Side-chain swaps in a minibinder against an S26 family signal peptidase

The target is an S26 family signal peptidase from Alphaproteobacteria, possibly a single domain of the full protein.

Target sequence: MSRRPFIALALGGVGCALLAWRPAPPRLMWNTTSSVPIGAYWLRPPGALRVGDIVAVDPPPPVARWLATRGLLPAGVPLLKPVAGLPGQVVCRTRDLVTIDGQPIGQARQRDRLGRPLPRWSGCHRLAQDELFLMNAQAPASFDGRYFGVTRRADVLARAERLGASGDDGLRAGGRP

The site centres on an exposed strand of the target, Arg27 to Asn31, and the following loop residues Thr32 and Thr33. It is flanked by Pro74 and Val77, and by a largely nonpolar patch that includes Trp42 and Leu163. The binder is a 64-residue miniprotein.

Starting binder: MVKVFYLKEFNPSNEEEIRELVREMLREHREVKRKNPSSGVIFVFPGLTPDQARKLVKIMEELR

Backbone model:
């Protein structure tokens, strides 16, 4: 009995769409995909961001469609990625190498594991006050800013704090200002 | 391939309801991984309080 509402409610009706327009992001996400460490994430207002913070973003329609058609993330689901670059920093992609302020942070691939071409950009970009660069340097297979370029701050729904066995500082009121 | 479960109406009133949910979450996670190890699941909880979320995480660690 109680399981049917849990499983059958993969939805958002018209009324839910109106409520979803408010700035309150989902509270908790449990993620087992490979783009960030597997675990539970508590979603808080973004506030001031730091390199290494994980954010939940609403990807722009072309990116969202690209992810959905490849089965990487269904439409309407926030994308979790770490912040690698902040306003004022210079992000470059030269061929496959990605740098921030001249420091190499990782490589892009030309094709995914099925041989399909991955998006490319090139050149250098100084991040504006409303821009971030999202990239998981620890995950060579991550589909992030090395392919999609910069992320607008307006597309950031939340800062995501990973919950662990040793602590849950992300659940405390205020956490980090 | 990613499966997503959006649990808008889940508002547990006691720990046993959270525990049953976690059993179902872990069961679904294992089934998805069994069929395709490169797949994953995402569970989204828009309405949980911090106390409910702490209990859910603690129970997830207990039942893993």
């Amino acid at each position: 009995m109680s399981r049917r509402p849990f499983i059958a409610l993969a939805l958002g009706g018209v009324g839910c769409a109106l409520l979803a327009w408010r700035p309150a992001p989902p509270r908790l996400m449990w993620n087992t995909t490979s783009s960030v460490p597997i675990g539970a994430y508590w979603l808080r207002p973004p506030g001031a961001l730091r390199v290494g913070d994980i954010v939940a973003v609403d990807p722009p329609p072309p990116v969202a469609r690209w992810l959905a058609t490849r089965g990487l993330l269904p439409a309407g689901v926030p994308l979790l990625k770490p912040v690698a670059g902040l306003p004022g920093q210079v992000v470059c992609r030269t061929r496959d190498l990605v740098t921030i302020d001249g420091q190499p942070i990782g490589q892009a691939r030309q094709r995914d594991r099925l041989g399909r071409p991955l998006p490319r950009w090139s050149g250098c970009h100084r991040l504006a006050q409303d821009e971030l660069f999202l990239m998981n340097a620890q995950a060579p297979a991550s589909f992030d800013g090395r392919y999609f370029g910069v992320t607008r701050r307006a597309d950031v729904l939340a800062r995501a704090e990973r919950l662990g066995a040793s602590g849950d500082d992300g659940l405390r009121a205020g956490g980090r200002p | 391939m990613v499966k997503v479960f959006y649990l808008k109406e889940f508002n547990p009133s006691n720990e046993e309801e959270i525990r049953e949910l976690v059993r179902e979450m872990l069961r679904e996670h294992r089934e998805v991984k069994r069929k395709n190890p490169s797949s994953g699941v995402i569970f989204v909880f828009p309405g949980l309080t911090p106390d409910q979320a702490r209990k859910l995480v603690k129970i997830m660690e207990e039942l893993r």

The binder's second strand pairs with the target strand through backbone hydrogen bonds at Val41, Phe43 and Phe45. Its first helix covers target Trp30, and its second lies across target Leu28, Trp42 and Leu163. All structures and binding changes reported here are predictions of a computational model, not observations. Each mutant is made from, and compared with, the best design so far, called the baseline.

1. Variant A53M has lower predicted affinity than the baseline. Ala53, in the binder's second helix, sits against target Leu28 and Trp42. The mutant cannot be placed reliably on the target, so its contacts are unknown. A long methionine may not fit the space that a methyl group fills.

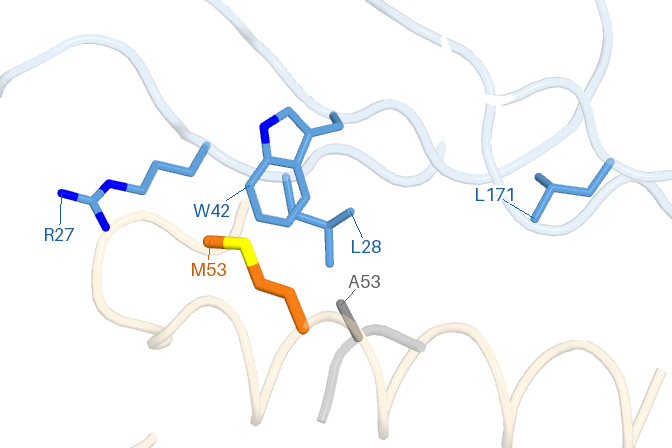
A53M near target Arg27, Leu28, Trp42 and Leu171, with the old side chain in gray, the new one in orange and target residues in blue. Dashes in these pictures mark polar contacts in a single prediction; a bond that most other predictions lack is treated as absent in the text.

2. For the V41S variant, the computed strength of binding is about the same. Serine gives up the valine's side-chain contact with target Thr32 but keeps the backbone hydrogen bonds to it. This position in the binder's second strand seems to work mainly through its backbone. The baseline keeps valine.

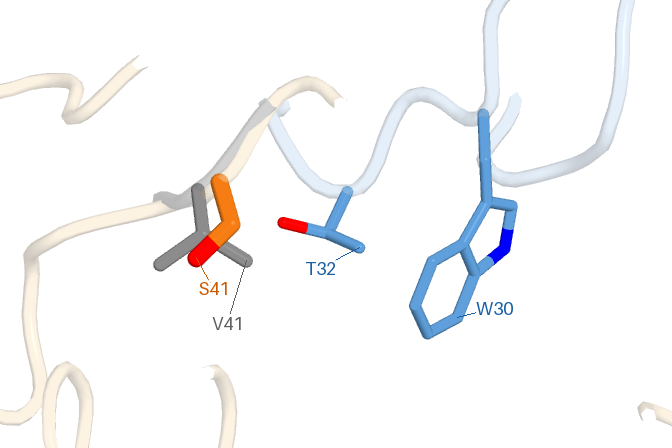
V41S beside target Trp30 and Thr32.

3. In a word, the prediction for V2H is better. Val2, near the binder's N-terminus, touches target Thr33 and Pro74, whereas histidine touches Thr33 and Leu72. Elsewhere, binder Lys33 gains a hydrogen bond to the backbone of target Thr32, and binder Val41 meets target Trp30. The larger ring may help seat this end of the interface. The mutant becomes the baseline.

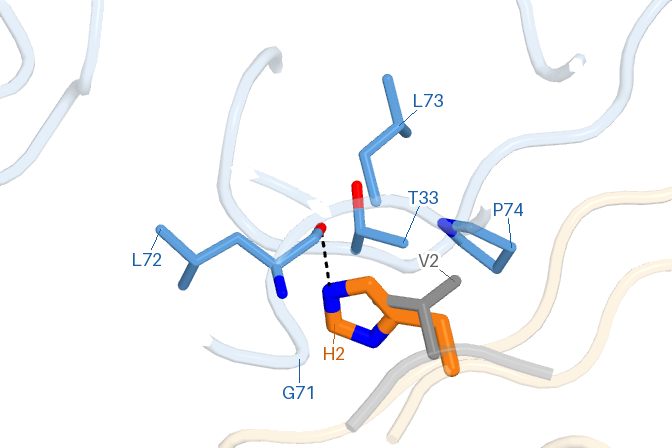
V2H with target Thr33 and the loop from Gly71 to Pro74.

4. With P50L, modelled binding weakens. Pro50, early in the binder's second helix, rests on target Trp42. Leucine keeps that contact and reaches target Leu163, but binder Leu26 and Val41 lose target Trp30, and the Lys33 hydrogen bond disappears. The extra bulk, or the loss of proline's rigidity, may unsettle the rest of the interface. Proline stays.

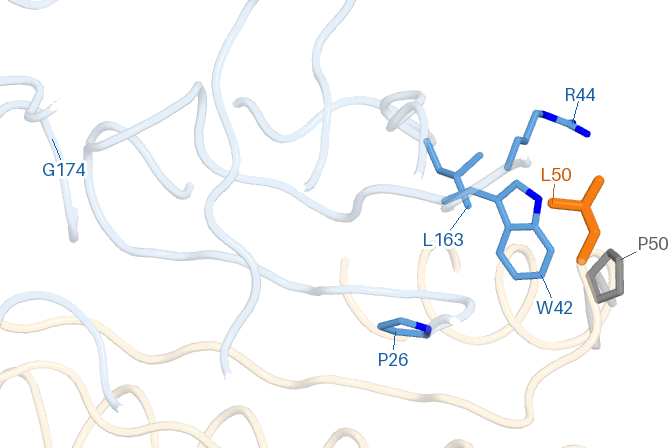
P50L among target Pro26, Trp42, Arg44 and Leu163.

5. V44I is expected to improve binding. Both side chains, in the binder's second strand, lie against target Met29, and the binder's pose shifts. Isoleucine keeps the β-branching that suits a strand and adds a carbon, which may give a closer nonpolar fit, although no new partner accounts for the gain. The swap is carried forward.

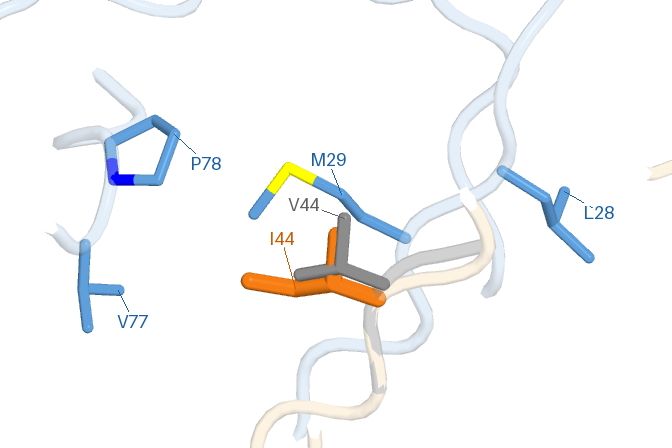
V44I near target Leu28, Met29, Val77 and Pro78.

6. Variant L48I has higher predicted affinity than the baseline. Residue 48, in the loop leading to the binder's second helix, contacts target Leu28 before and after. The two side chains are isomers, so shape is the likely cause, but the contacts do not show how. Ile48 joins the baseline.

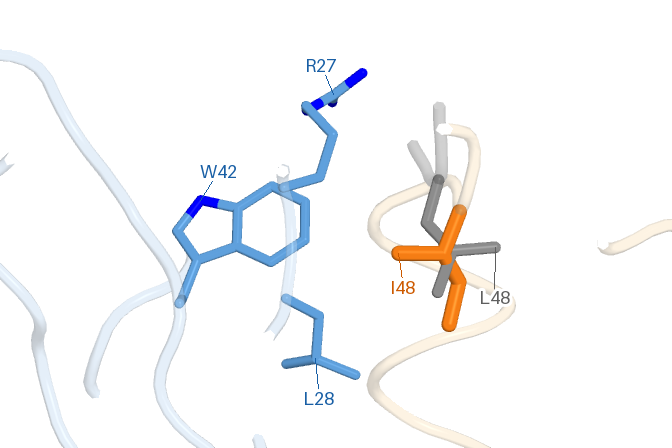
L48I near target Arg27, Leu28 and Trp42.

7. For the V57A variant, the computed strength of binding shrinks. Alanine still touches target Leu163 from the binder's second helix, as valine does, but offers less nonpolar surface. Binder Lys33 also loses its hydrogen bond to target Thr32. Either change might contribute in this baseline, which keeps valine.

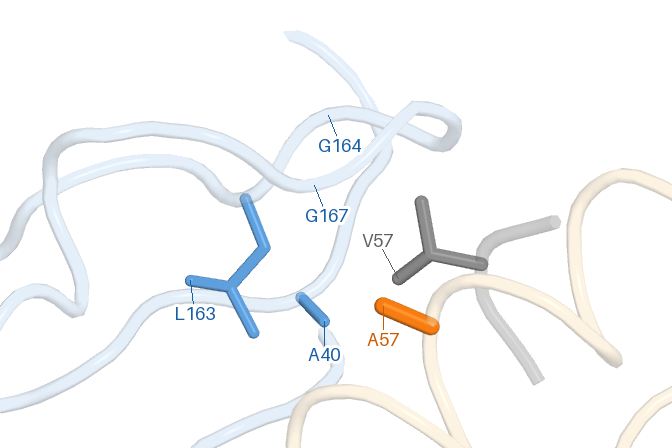
V57A near target Ala40, Leu163 and Gly164.

8. The prediction for H29Y is far worse. His29, in the binder's first helix, lies against target Trp30 and Thr32 and hydrogen-bonds to Thr32. Tyrosine touches both but makes no such bond. The pose shifts, the Lys33 hydrogen bond is lost, and the side chain of binder Val41 leaves both target residues. The longer ring, lacking histidine's nitrogens, appears to suit this spot poorly. Histidine stays.

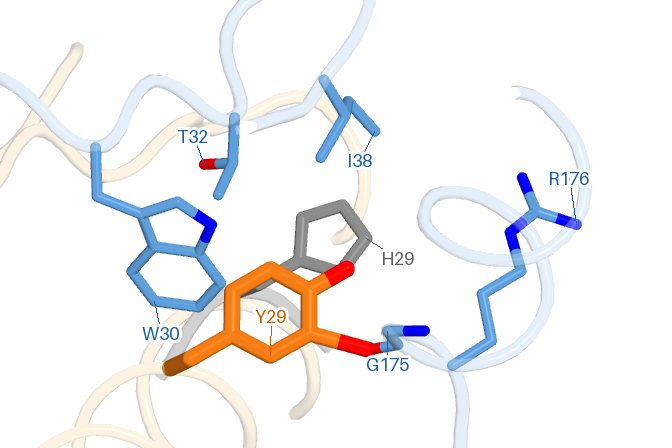
H29Y beside target Trp30, Thr32 and Ile38.

9. With M1Q/I42Y, modelled binding weakens sharply. The binder's first residue goes from resting on target Gly71 to only grazing it. In the second strand, Ile42 contacts target Thr33, while tyrosine also reaches Met29, Asn31, Leu73, Pro74 and Val77, and binder Ile44 gains Val77. However, binder His29 loses target Trp30, and both His29 and Lys33 lose their hydrogen bonds to target Thr32. The effects of the two swaps cannot be separated, and neither is kept.

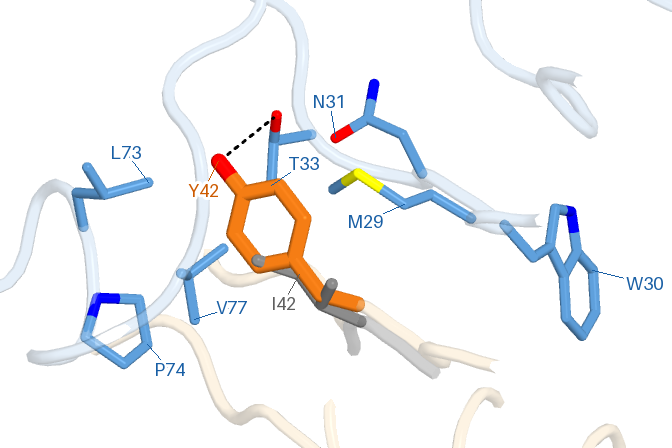
I42Y near target Met29, Asn31, Thr33, Leu73, Pro74 and Val77, with the old binder laid onto the new pose.

10. V41I/I42Y is expected to weaken binding greatly. Ile41 keeps the valine's hydrogen bonds and contact with target Thr32 but loses target Trp30. Tyr42 spreads over the same surface as in the previous mutant, and the same His29 and Lys33 interactions vanish. Although never tested alone, the shared tyrosine is the likely cause, perhaps because its bulk levers the first helix off the target. The baseline is unchanged.

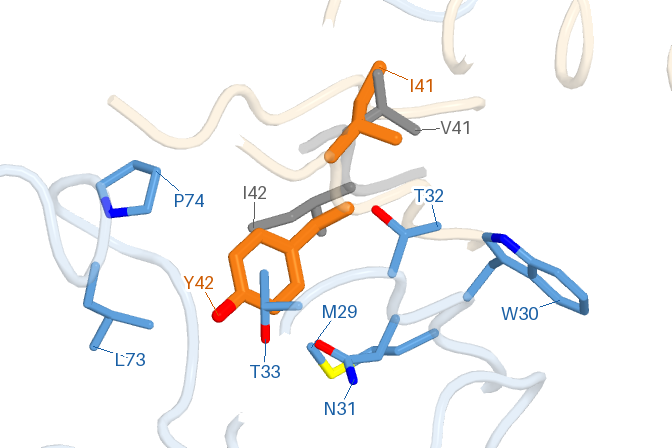
V41I/I42Y along target Met29 to Thr33, Leu73 and Pro74, with the old binder laid onto the new pose.

11. Variant F45V has much lower predicted affinity than the baseline. Phe45, in the binder's second strand, covers target Leu28 and pairs with the backbone of Arg27 and Leu28. Valine retains only the backbone bond to Leu28. Also lost are the Lys33 hydrogen bond, the salt bridge from binder Arg54 to target Asp168, and the contact of binder Glu61 with target Ala165. The large ring probably steadies both the strand and the second helix, and it is retained.

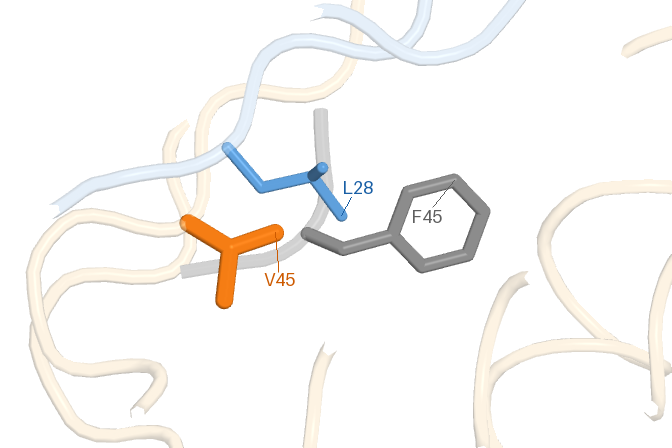
F45V beside target Leu28.

12. For the K8R/P46S variant, the computed strength of binding grows. Binder loop residue 8 has no lasting target contact as lysine or arginine. Pro46, at the end of the second strand, only brushes target Pro26 and Arg27, whereas serine touches Ala24 and hydrogen-bonds to its backbone. Unlike proline, serine can donate hydrogen bonds, making it the more plausible contributor, but neither swap is tested alone. Both enter the baseline.

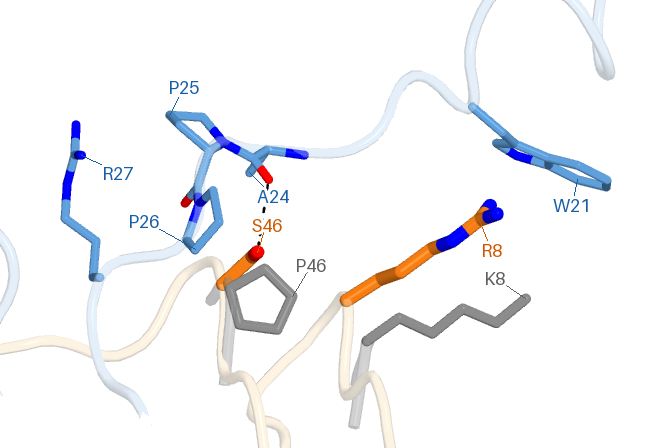
K8R/P46S, with target Trp21 and Ala24 to Arg27.

13. In a word, the prediction for E61N is neutral. Glu61, late in the binder's second helix, skims target Gly164 and Ala165. Asparagine settles against Ala165 and hydrogen-bonds to its backbone. At this edge of the interface, the new bond may merely replace one with water. The swap is not adopted.

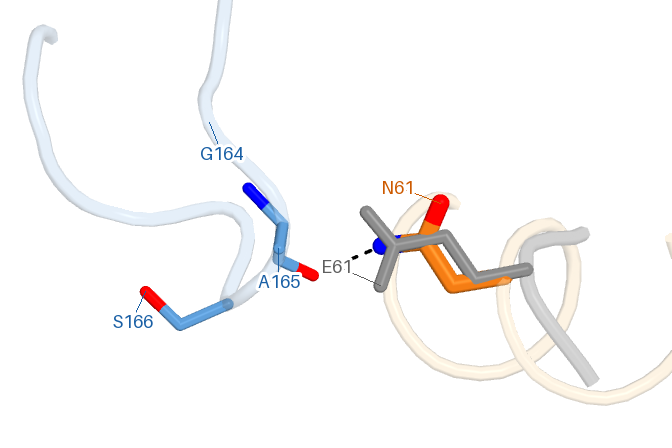
E61N near target Gly164, Ala165 and Ser166.

14. With V57A, now on the baseline containing Arg8 and Ser46, modelled binding holds roughly steady. Alanine again keeps target Leu163, and the Lys33 hydrogen bond is again lost, but here binder Leu56 gains contact with target Leu28. That may offset the smaller side chain, so the cost of this swap seems to depend on context. Valine remains.

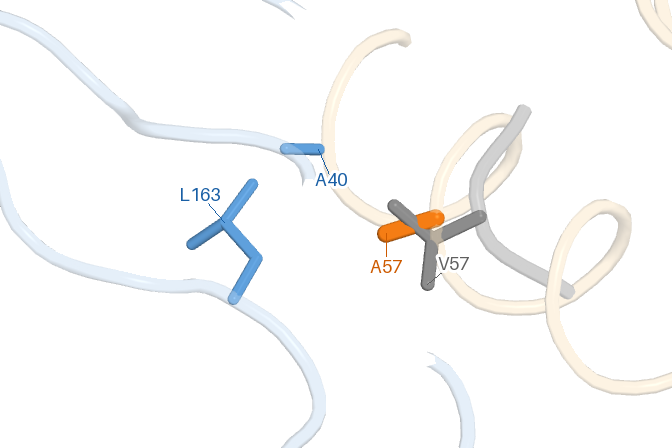
V57A near target Ala40 and Leu163.

15. E61K is expected to leave binding essentially as is. Lysine lies against target Gly164, which glutamate only skims. Negative, neutral and positive side chains fare alike here, suggesting that the target is indifferent to charge at this position. The baseline keeps glutamate.

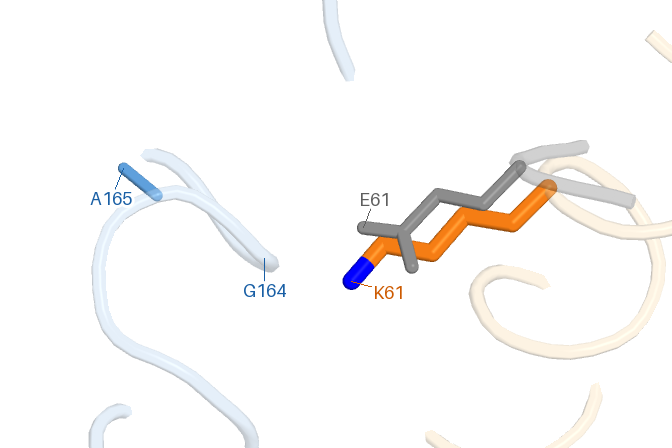
E61K beside target Gly164 and Ala165.

16. Variant I48N/L56N has far lower predicted affinity than the baseline. Binder Ile48, in the loop, rests on target Leu28, and Leu56, in the second helix, just reaches it. No dependable bound arrangement emerges for the mutant. Polar amides may be poor partners for this nonpolar patch, or may disturb the binder's own fold, and neither swap can be singled out. Both are discarded.

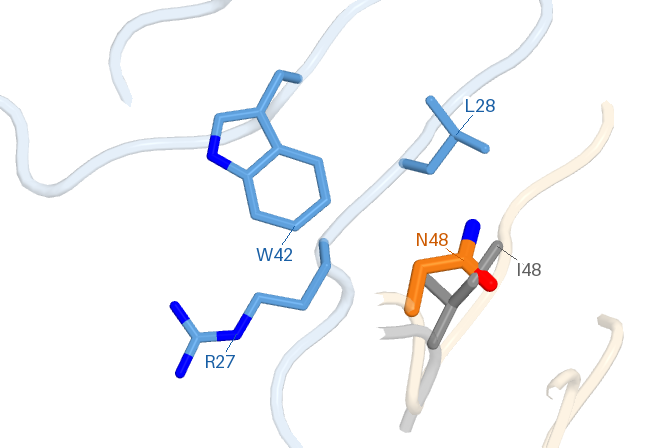
I48N near target Arg27, Leu28 and Trp42.

The best design carries V2H/K8R/V44I/P46S/L48I. It is predicted to bind far better than the starting binder, and its interface is modelled with confidence.

Final binder: MHKVFYLREFNPSNEEEIRELVREMLREHREVKRKNPSSGVIFIFSGITPDQARKLVKIMEELR

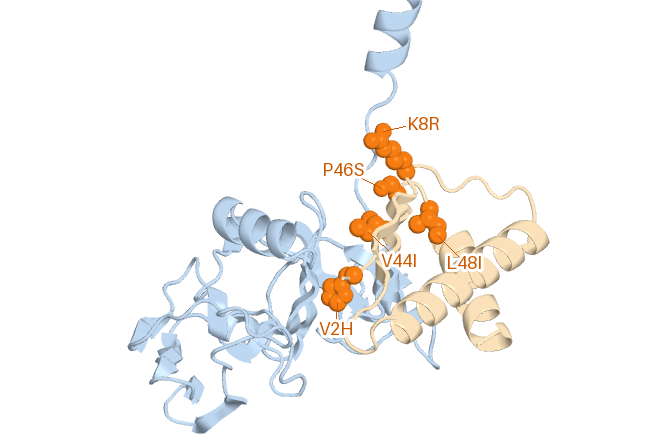
The final complex, with the target in pale blue, the binder in pale orange and the side chains that differ from the start as orange spheres.

The predictions favor a binder that pairs its backbone with the target strand at positions 41, 43 and 45 and surrounds that strand with closely fitting nonpolar side chains. Around target Leu28 and Trp42, they favor a large ring at 45, isoleucine at 48, proline at 50 and a small residue at 53. Isoleucine at 44 suits target Met29. Target Trp30 is covered by binder Met25, Leu26, His29, Val41, Phe43 and Met60, while target Thr32 forms hydrogen bonds with binder His29 and Lys33. At the margins, the favored design has histidine at 2, a hydrogen-bonding serine at 46 (tested only with Arg8), and Arg54 paired with target Asp168.

Position 61 tolerates varied polar residues, 41 accepts serine, and 57 accepts alanine in only one of the baselines tried. The predictions disfavor added bulk at 29, 50, 53 and probably 42, a small side chain at 45, and asparagine at 48 and 56 together. Extra contacts at one position do not appear to help when they come at the expense of the binder's hold on target Trp30 and Thr32.